Q: What chemical problem does this site pose?

A: The target, a pyridoxamine 5'-phosphate oxidase N-terminal domain-containing protein from Salibacterium salarium, presents greasy side chains among charged ones. A binder must cover the former without stranding the latter away from water. Every structure and outcome here is a model's prediction, untested by experiment.

Q: The target sequence is MANKIETSLSNELLTLLRQERYVSLSTVDHETDAPSVSAISWLYALDQDTIRFSVESRSSILDNLKKNDNLVITFIGNGSTYAISGRGVILSEEIENMPIKLALIECSVDEVKDIMFYGARMIREPEFEKMYDAEAAVKLDNQVMDAMKRASSG

The starting nanobody is QVQLVESGGGLVQAGGSLRLSCGASGTDFRTLETGWYRQASGKQRELVASIIGDTIPNYADSVKGRFTISRDNAKNTVYLQMNSLKPEDTAVYYCKALIWHDNGVYEYWGQGTQVTVSS

Predicted structure:
Amino acid sequence: MANKIETSLSNELLTLLRQERYVSLSTVDHETDAPSVSAISWLYALDQDTIRFSVESRSSILDNLKKNDNLVITFIGNGSTYAISGRGVILSEEIENMPIKLALIECSVDEVKDIMFYGARMIREPEFEKMYDAEAAVKLDNQVMDAMKRASSG
Amino acid sequence: QVQLVESGGGLVQAGGSLRLSCGASGTDFRTLETGWYRQASGKQRELVASIIGDTIPNYADSVKGRFTISRDNAKNTVYLQMNSLKPEDTAVYYCKALIWHDNGVYEYWGQGTQVTVSS
Repeated sequence: MANKIETSLSNELLTLLRQERYVSLSTVDHETDAPSVSAISWLYALDQDTIRFSVESRSSILDNLKKNDNLVITFIGNGSTYAISGRGVILSEEIENMPIKLALIECSVDEVKDIMFYGARMIREPEFEKMYDAEAAVKLDNQVMDAMKRASSG
Repeated sequence: QVQLVESGGGLVQAGGSLRLSCGASGTDFRTLETGWYRQASGKQRELVASIIGDTIPNYADSVKGRFTISRDNAKNTVYLQMNSLKPEDTAVYYCKALIWHDNGVYEYWGQGTQVTVSS
């Protein structure tokens, strides 16, 4: 089975990344130059070439991206595992009118790879739940997602 | 490191009020969520109230309308105002905070404060 490499998101992946989901974000550690990996869920694909995500305003991810703007987003979905390579720009270090201090990053997509290992497909996606009240989580998530969807770019 | 300190517990008659405080050293609005939990003798610990930042509160059904959670950002302190107290509110009350530390969120607990409501 041949894995595909594309330079933008397919329509299926675009749709899939317009809902909050578990993803891994890889950046280059600004002190050691080693791989740095974080799990995030506040991520939204604006279009086939542009993904936005949010992290806490004092996250080392911001320092990593200031030194080296290369990143990889990895996720399980659409029956497979994907890696999206791109370059991240910090649009805001603190999004206005949020209940918590969050940064907004915009990723320009360079490459989208299906990285599933030989002869396999994913039959189940990871699930997660927030550690606090579900209703409060929905309110917070909606505010973060709305901030990422805004058409005006920094 | 982060240290949570509860205060304000004590003995009160039914129908009375108490105000619990939870202070976090070294933390300023970097808290994802702060909550109050309680554990009555022989029971499991249960959520009482929580707040995301200072604007999204949540309450257990048993305390809605009687308890109010709030945050004073200048003092880095979360309060639980407990009104119309009932004997079944008797428990050890614990403060919990979910705090960002670099690439993750970590859970911290206070040591607890006793609340006793006499009939």

How are they numbered?

A: Sequentially along each chain, without an antibody numbering scheme. Mutations are always in the binder, whose variable loops are CDR1, CDR2 and CDR3.

Q: The starting nanobody has no reliable pose, so no contacts can be assigned. What comes of Leu32 to Phe with Glu33 to Val, in CDR1?

A: The pair is predicted to be helpful and becomes the parent sequence, the best so far. Phe32 nestles against the target's Trp42, Ile100, Tyr132 and Leu140, while Val33 also meets Tyr132. An aromatic ring plausibly suits this hydrophobic cluster, though the mutations share the credit.

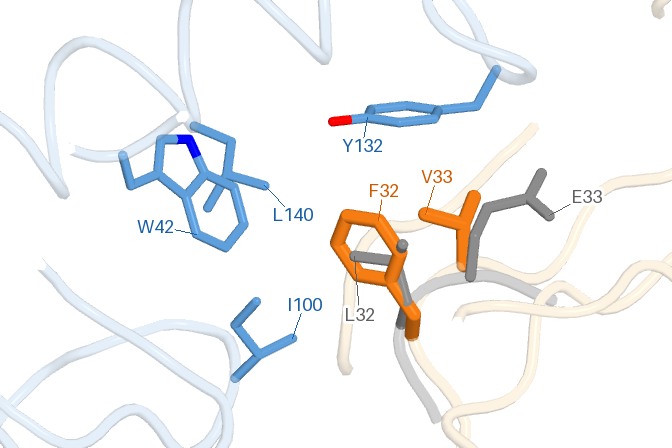
Leu32 to Phe and Glu33 to Val, with old side chains gray, new ones orange, and the target's Trp42, Ile100, Tyr132 and Leu140 blue. In every panel, a dashed line is a polar contact in that particular model; only those that persist from model to model count as bonds in the text.

Q: Val33 rests on the target's Tyr132, and Tyr106 in CDR3 has no lasting partner. What about Val33 to Glu with Tyr106 to Phe?

A: These are predicted to be harmless, and the parent stays. Glu33 still lies against Tyr132, and Phe106 finds no partner. Position 33 apparently tolerates a charge, hinting that Phe32 matters more.

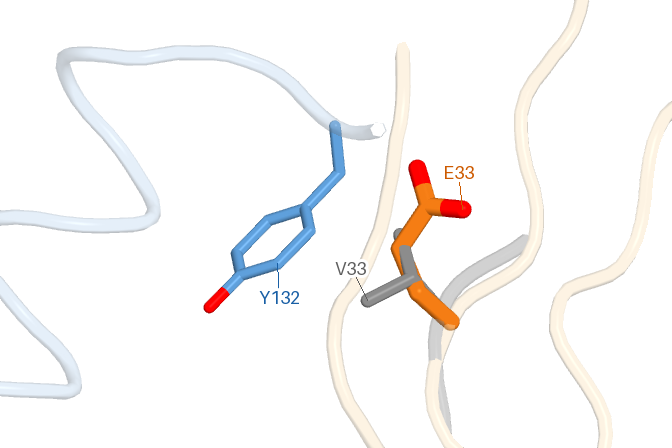
Val33 to Glu beside the target's Tyr132.

Q: Asp28 in CDR1 forms a salt bridge with the target's Arg58, and Asp102 in CDR3 hydrogen-bonds to the target's Ser60. How do Asp28 to Ser and Asp102 to Tyr fare?

A: This variant is less likely to bind, by the model. Neither new residue holds a steady contact. Losing both polar links at once may be the cost, or tyrosine may suit the loop poorly.

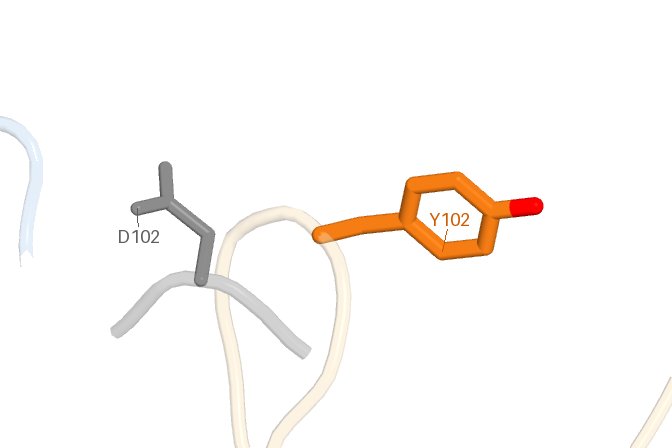
Asp102 to Tyr, with the old binder laid onto the new pose and no target residue near enough to draw.

Q: Trp100 in CDR3 lies against the target's Trp42 and Glu56. What does Trp100 to Phe do?

A: It is predicted to be very harmful, leaving no reliable pose. Phenylalanine is aromatic too, so the site probably needs the larger surface or particular shape of tryptophan's double ring.

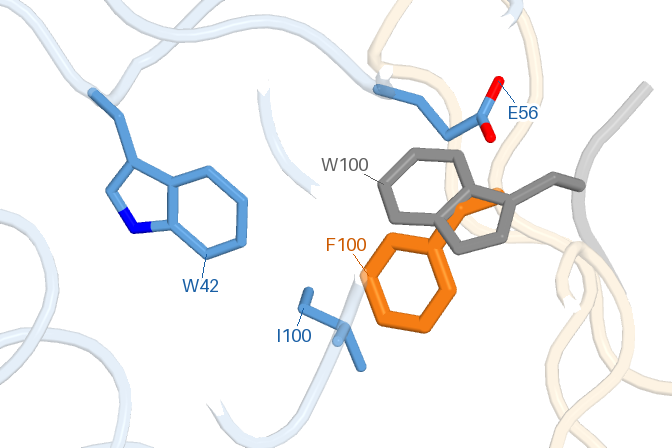
Trp100 to Phe with the target's Trp42, Glu56 and Ile100.

Q: Val33 meets the target's Tyr132, and Gly53 in CDR2 grazes the target's Pro99 and Ile100. What of Val33 to Ile with Gly53 to Ala?

A: Predicted binding is far weaker, and the model cannot place the binder with confidence. Each mutation adds just one carbon. Since position 33 accepts glutamate, crowding at 53 is the likelier cause, though isoleucine is not cleared.

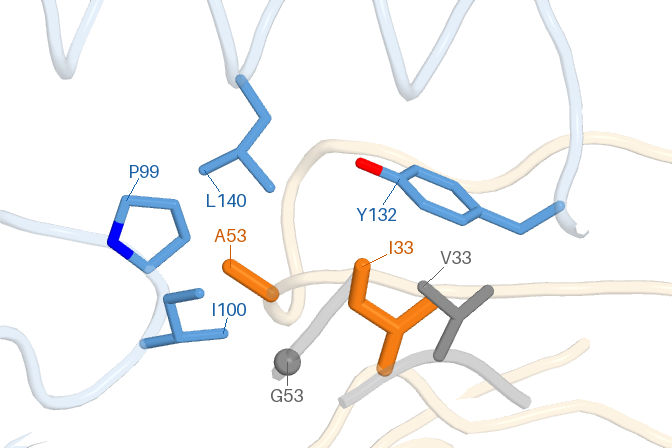
Val33 to Ile and Gly53 to Ala with the target's Pro99, Ile100, Tyr132 and Leu140.

Q: Phe29 in CDR1 brushes the target's Arg58, while Ile52 in CDR2 covers the target's Tyr132, Ala136 and Leu140. And Phe29 to Val with Ile52 to Glu?

A: The model finds binding much less likely and offers no dependable pose. Burying a carboxylate against that greasy patch would be costly, which makes Glu52 the main suspect.

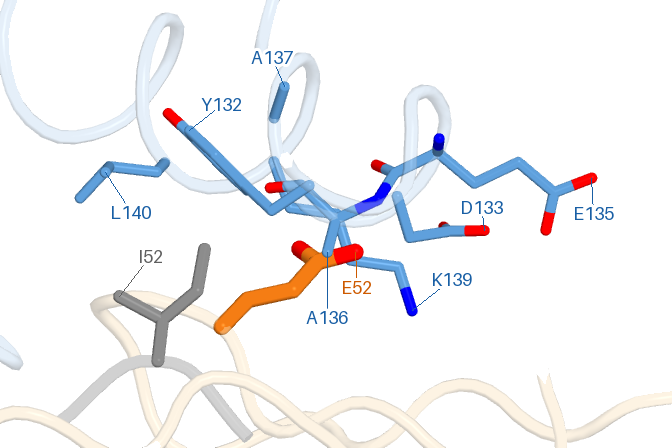
Ile52 to Glu laid onto the earlier pose, near target residues including Tyr132, Ala136 and Leu140.

Q: Asp102 hydrogen-bonds to the target's Ser60. What happens with Asp102 to Gly alone?

A: It is predicted to be harmless, and the parent is unchanged. Gly102 makes no steady contact, but the binder's Asn103 now bonds to the Ser60 backbone, perhaps compensating. The aspartate itself seems dispensable.

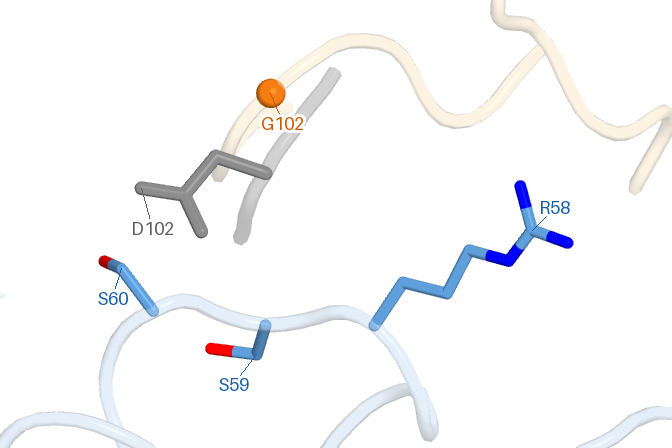
Asp102 to Gly near the target's Arg58, Ser59 and Ser60.

Q: Phe29 only skims the target's Arg58, as Ser50 in CDR2 does the target's Asp133. How about Phe29 to Asp with Ser50 to Thr?

A: This variant is predicted to bind more tightly and becomes the parent. Asp29 lightly touches the target's Lys101, and Thr50 the target's Asp133 and Ala136. The binder's Arg30 also loses its contact with the like-charged Lys101. Better charge matching may help, as may threonine's extra methyl.

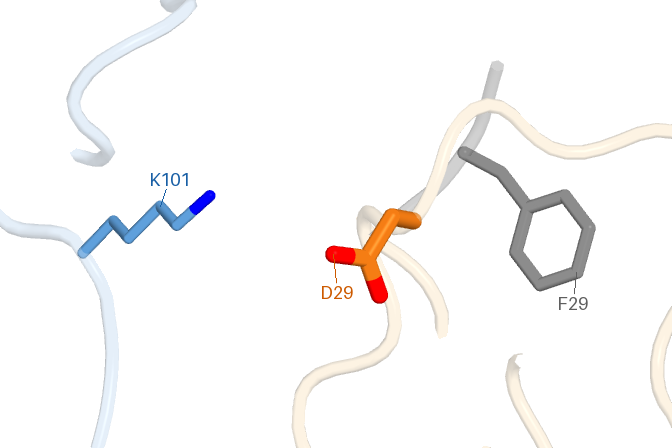
Phe29 to Asp beside the target's Lys101.

Q: Thr50 grazes the target's Asp133 and Ala136, and Ile52 sits on the target's Pro99, Tyr132, Ala136 and Leu140. What follows Thr50 to Ser with Ile52 to Pro?

A: Together they are predicted to be severely harmful, and no trustworthy pose remains. An earlier parent holds its pose with Ser50, so suspicion falls on proline, which offers less greasy surface and constrains the backbone.

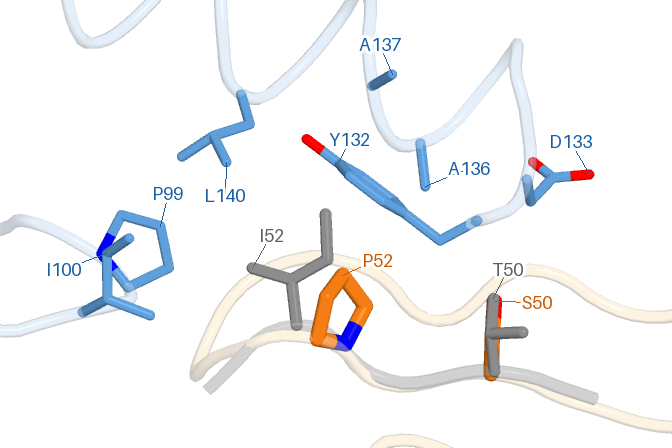
Thr50 to Ser and Ile52 to Pro laid onto the earlier pose, near target residues including Tyr132, Asp133, Ala136 and Leu140.

Q: Ile99 in CDR3 has no steady contact with the target. What does Ile99 to Val do?

A: It makes binding more likely, by the model, and is carried forward. Val99 has no partner either, but in CDR2 the Pro57 backbone gains a hydrogen bond to the target's Lys139, and Asn58 gains one to the target's Glu135. The effect looks indirect, perhaps a shift in how the binder sits.

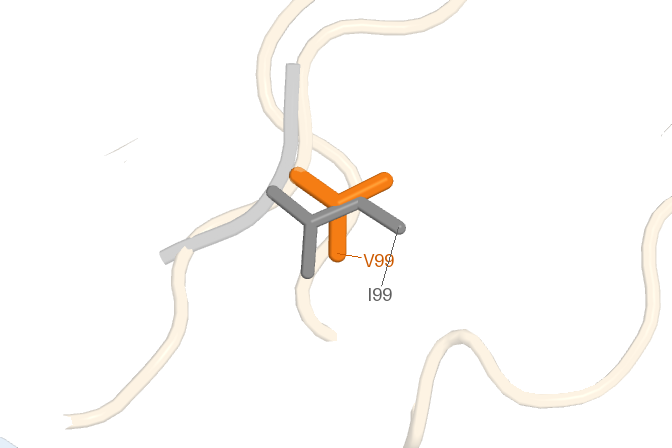
Ile99 to Val, with no target residue near enough to draw.

Q: Pro57 bonds through its backbone to the target's Lys139. What about Pro57 to Thr?

A: The mutation is predicted to be helpful and joins the parent. Thr57 keeps that bond, and Thr50 now hydrogen-bonds to the target's Asp133 and presses on Ala136, while Ile52 leaves the target's Pro99 and Tyr132. Removing proline's constraint may let CDR2 settle differently.

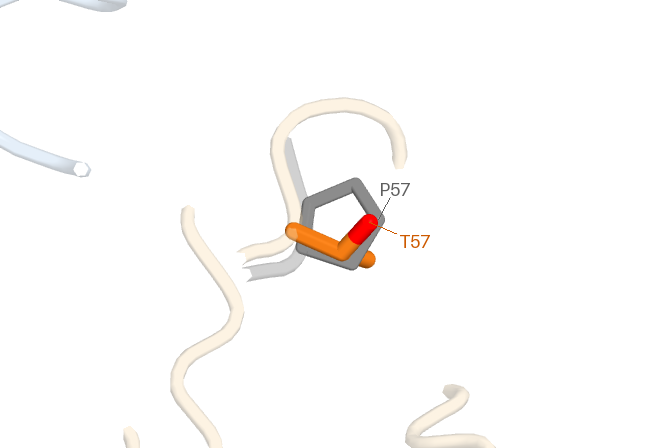
Pro57 to Thr, with no target residue within drawing range.

Q: Asn58 hydrogen-bonds to the target's Asp133 and Glu135, and Lys96 in CDR3 to the backbone of the target's Met131. How do Asn58 to Leu and Lys96 to Arg fare?

A: Weaker binding is predicted, so the parent stays. Arg96 preserves the backbone bond. Leu58 lies against the target's Asp133, Glu135, Ala136 and Lys139 without hydrogen bonds, and Thr50 loses its bond to Asp133. Covering acids without satisfying them is a likely penalty, although arginine may contribute.

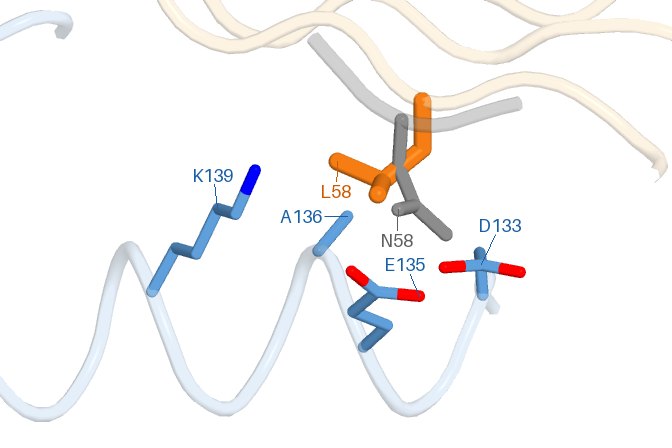
Asn58 to Leu among the target's Asp133, Glu135, Ala136 and Lys139.

Q: Asp28 has a salt bridge and a backbone hydrogen bond with the target's Arg58. Ile56 in CDR2 touches the target's Pro99, Lys139, Leu140 and Gln143. What of Asp28 to Glu with Ile56 to Gln?

A: Predicted binding is about the same, and neither is kept. Glu28 retains only the backbone bond, so the salt bridge seems not to be essential. Gln56 still touches Pro99 and Lys139 and hydrogen-bonds to Gln143, possibly offsetting lost contacts, including Thr57's bond to Lys139.

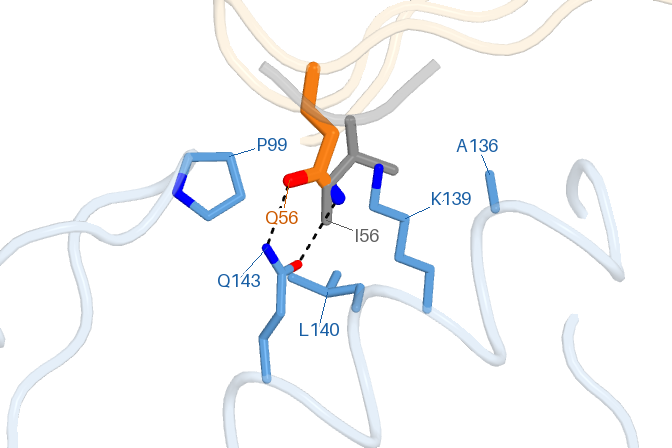
Ile56 to Gln with the target's Pro99, Ala136, Lys139, Leu140 and Gln143.

Q: Thr50 engages the target's Asp133 and Ala136, and Ile56 spans the target's Pro99, Lys139, Leu140 and Gln143. And Thr50 to Gly with Ile56 to Val?

A: By the model, this variant is far less likely to bind, and it has no convincing pose. Both side chains shrink, probably leaving gaps and removing a hydrogen bond, but their effects cannot be separated.

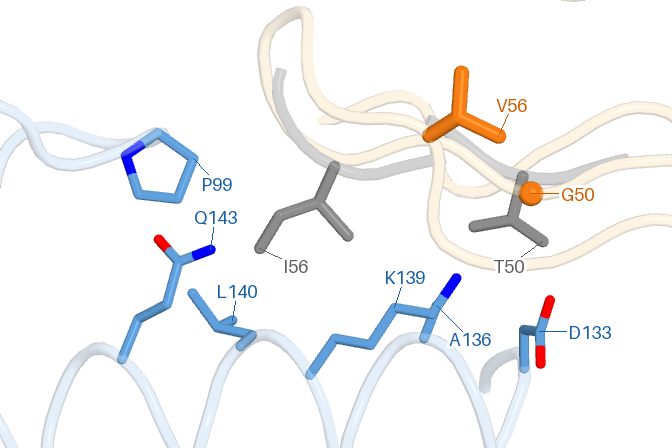
Thr50 to Gly and Ile56 to Val laid onto the earlier pose, near target residues including Asp133, Ala136, Lys139 and Leu140.

Q: Thr50 hydrogen-bonds to the target's Asp133, and Lys96 to the target's Met131 backbone. What comes of Thr50 to Lys with Lys96 to Ile?

A: The variant is predicted to bind much more weakly. Lys50 bonds to the backbone of the target's Tyr132 instead of pairing with Asp133, and Ile96 has no steady contact. The binder's Leu47 and Thr57 also lose contacts. Lysine may be too long for position 50, and isoleucine's side chain cannot donate a hydrogen bond.

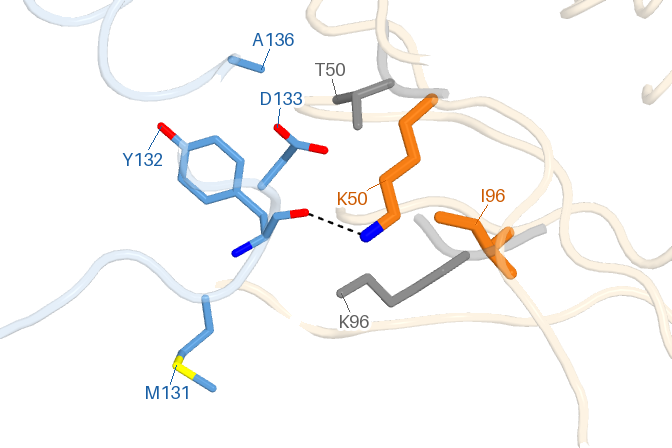
Thr50 to Lys and Lys96 to Ile with the target's Met131, Tyr132, Asp133 and Ala136.

Q: Gly53 lightly touches the target's Pro99 and Ile100. What does Gly53 to Ser do?

A: It is predicted to be harmful and is dropped. Ser53 touches Pro99 and hydrogen-bonds to its backbone, but the binder's Trp100 loses contact with the target's Ile100 and Leu102. As the alanine variant also suggests, a side chain here may disturb packing that is worth more than a new bond.

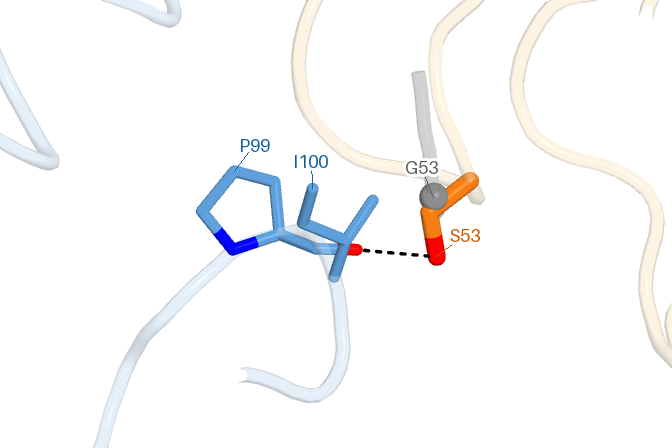
Gly53 to Ser beside the target's Pro99 and Ile100.

Q: Which design is best overall?

A: The one carrying Asp29, Phe32, Val33, Thr50, Thr57 and Val99. It is far more likely to bind than the start, by the model, and its predicted interface is confident. Its sequence is QVQLVESGGGLVQAGGSLRLSCGASGTDDRTFVTGWYRQASGKQRELVATIIGDTITNYADSVKGRFTISRDNAKNTVYLQMNSLKPEDTAVYYCKALVWHDNGVYEYWGQGTQVTVSS

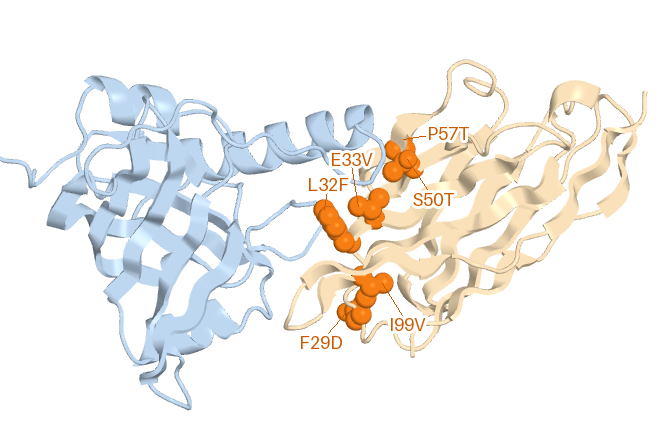
The final complex, with the target pale blue, the binder pale orange and side chains that differ from the start as orange spheres.

Q: What does this target want from a binder?

A: The predictions favor a hydrophobic center: Phe32 against the target's Trp42, Ile100, Tyr132 and Leu140, tryptophan at 100 beside the target's Ile100 and Leu102, and Ile52 on the target's Ala136 and Leu140. Position 56 appears to need reach, from isoleucine or glutamine, and position 53 does best as glycine.

Around that center, they favor hydrogen-bond donors: Thr50 and Asn58 for the target's Asp133, Asn58 also for Glu135, and a basic residue at 96 for the target's Met131 backbone. The binder's Asp28, Asp29 and Arg30 pair with the target's Arg58, Lys101 and Glu56, respectively. Away from direct side-chain contact, Val99 and Thr57 are preferred.

The predictions argue against shrinking Trp100 or adding a side chain at 53. Less certainly, because these come with other mutations, they disfavor a charge or proline at 52, glycine or lysine at 50, and leucine at 58.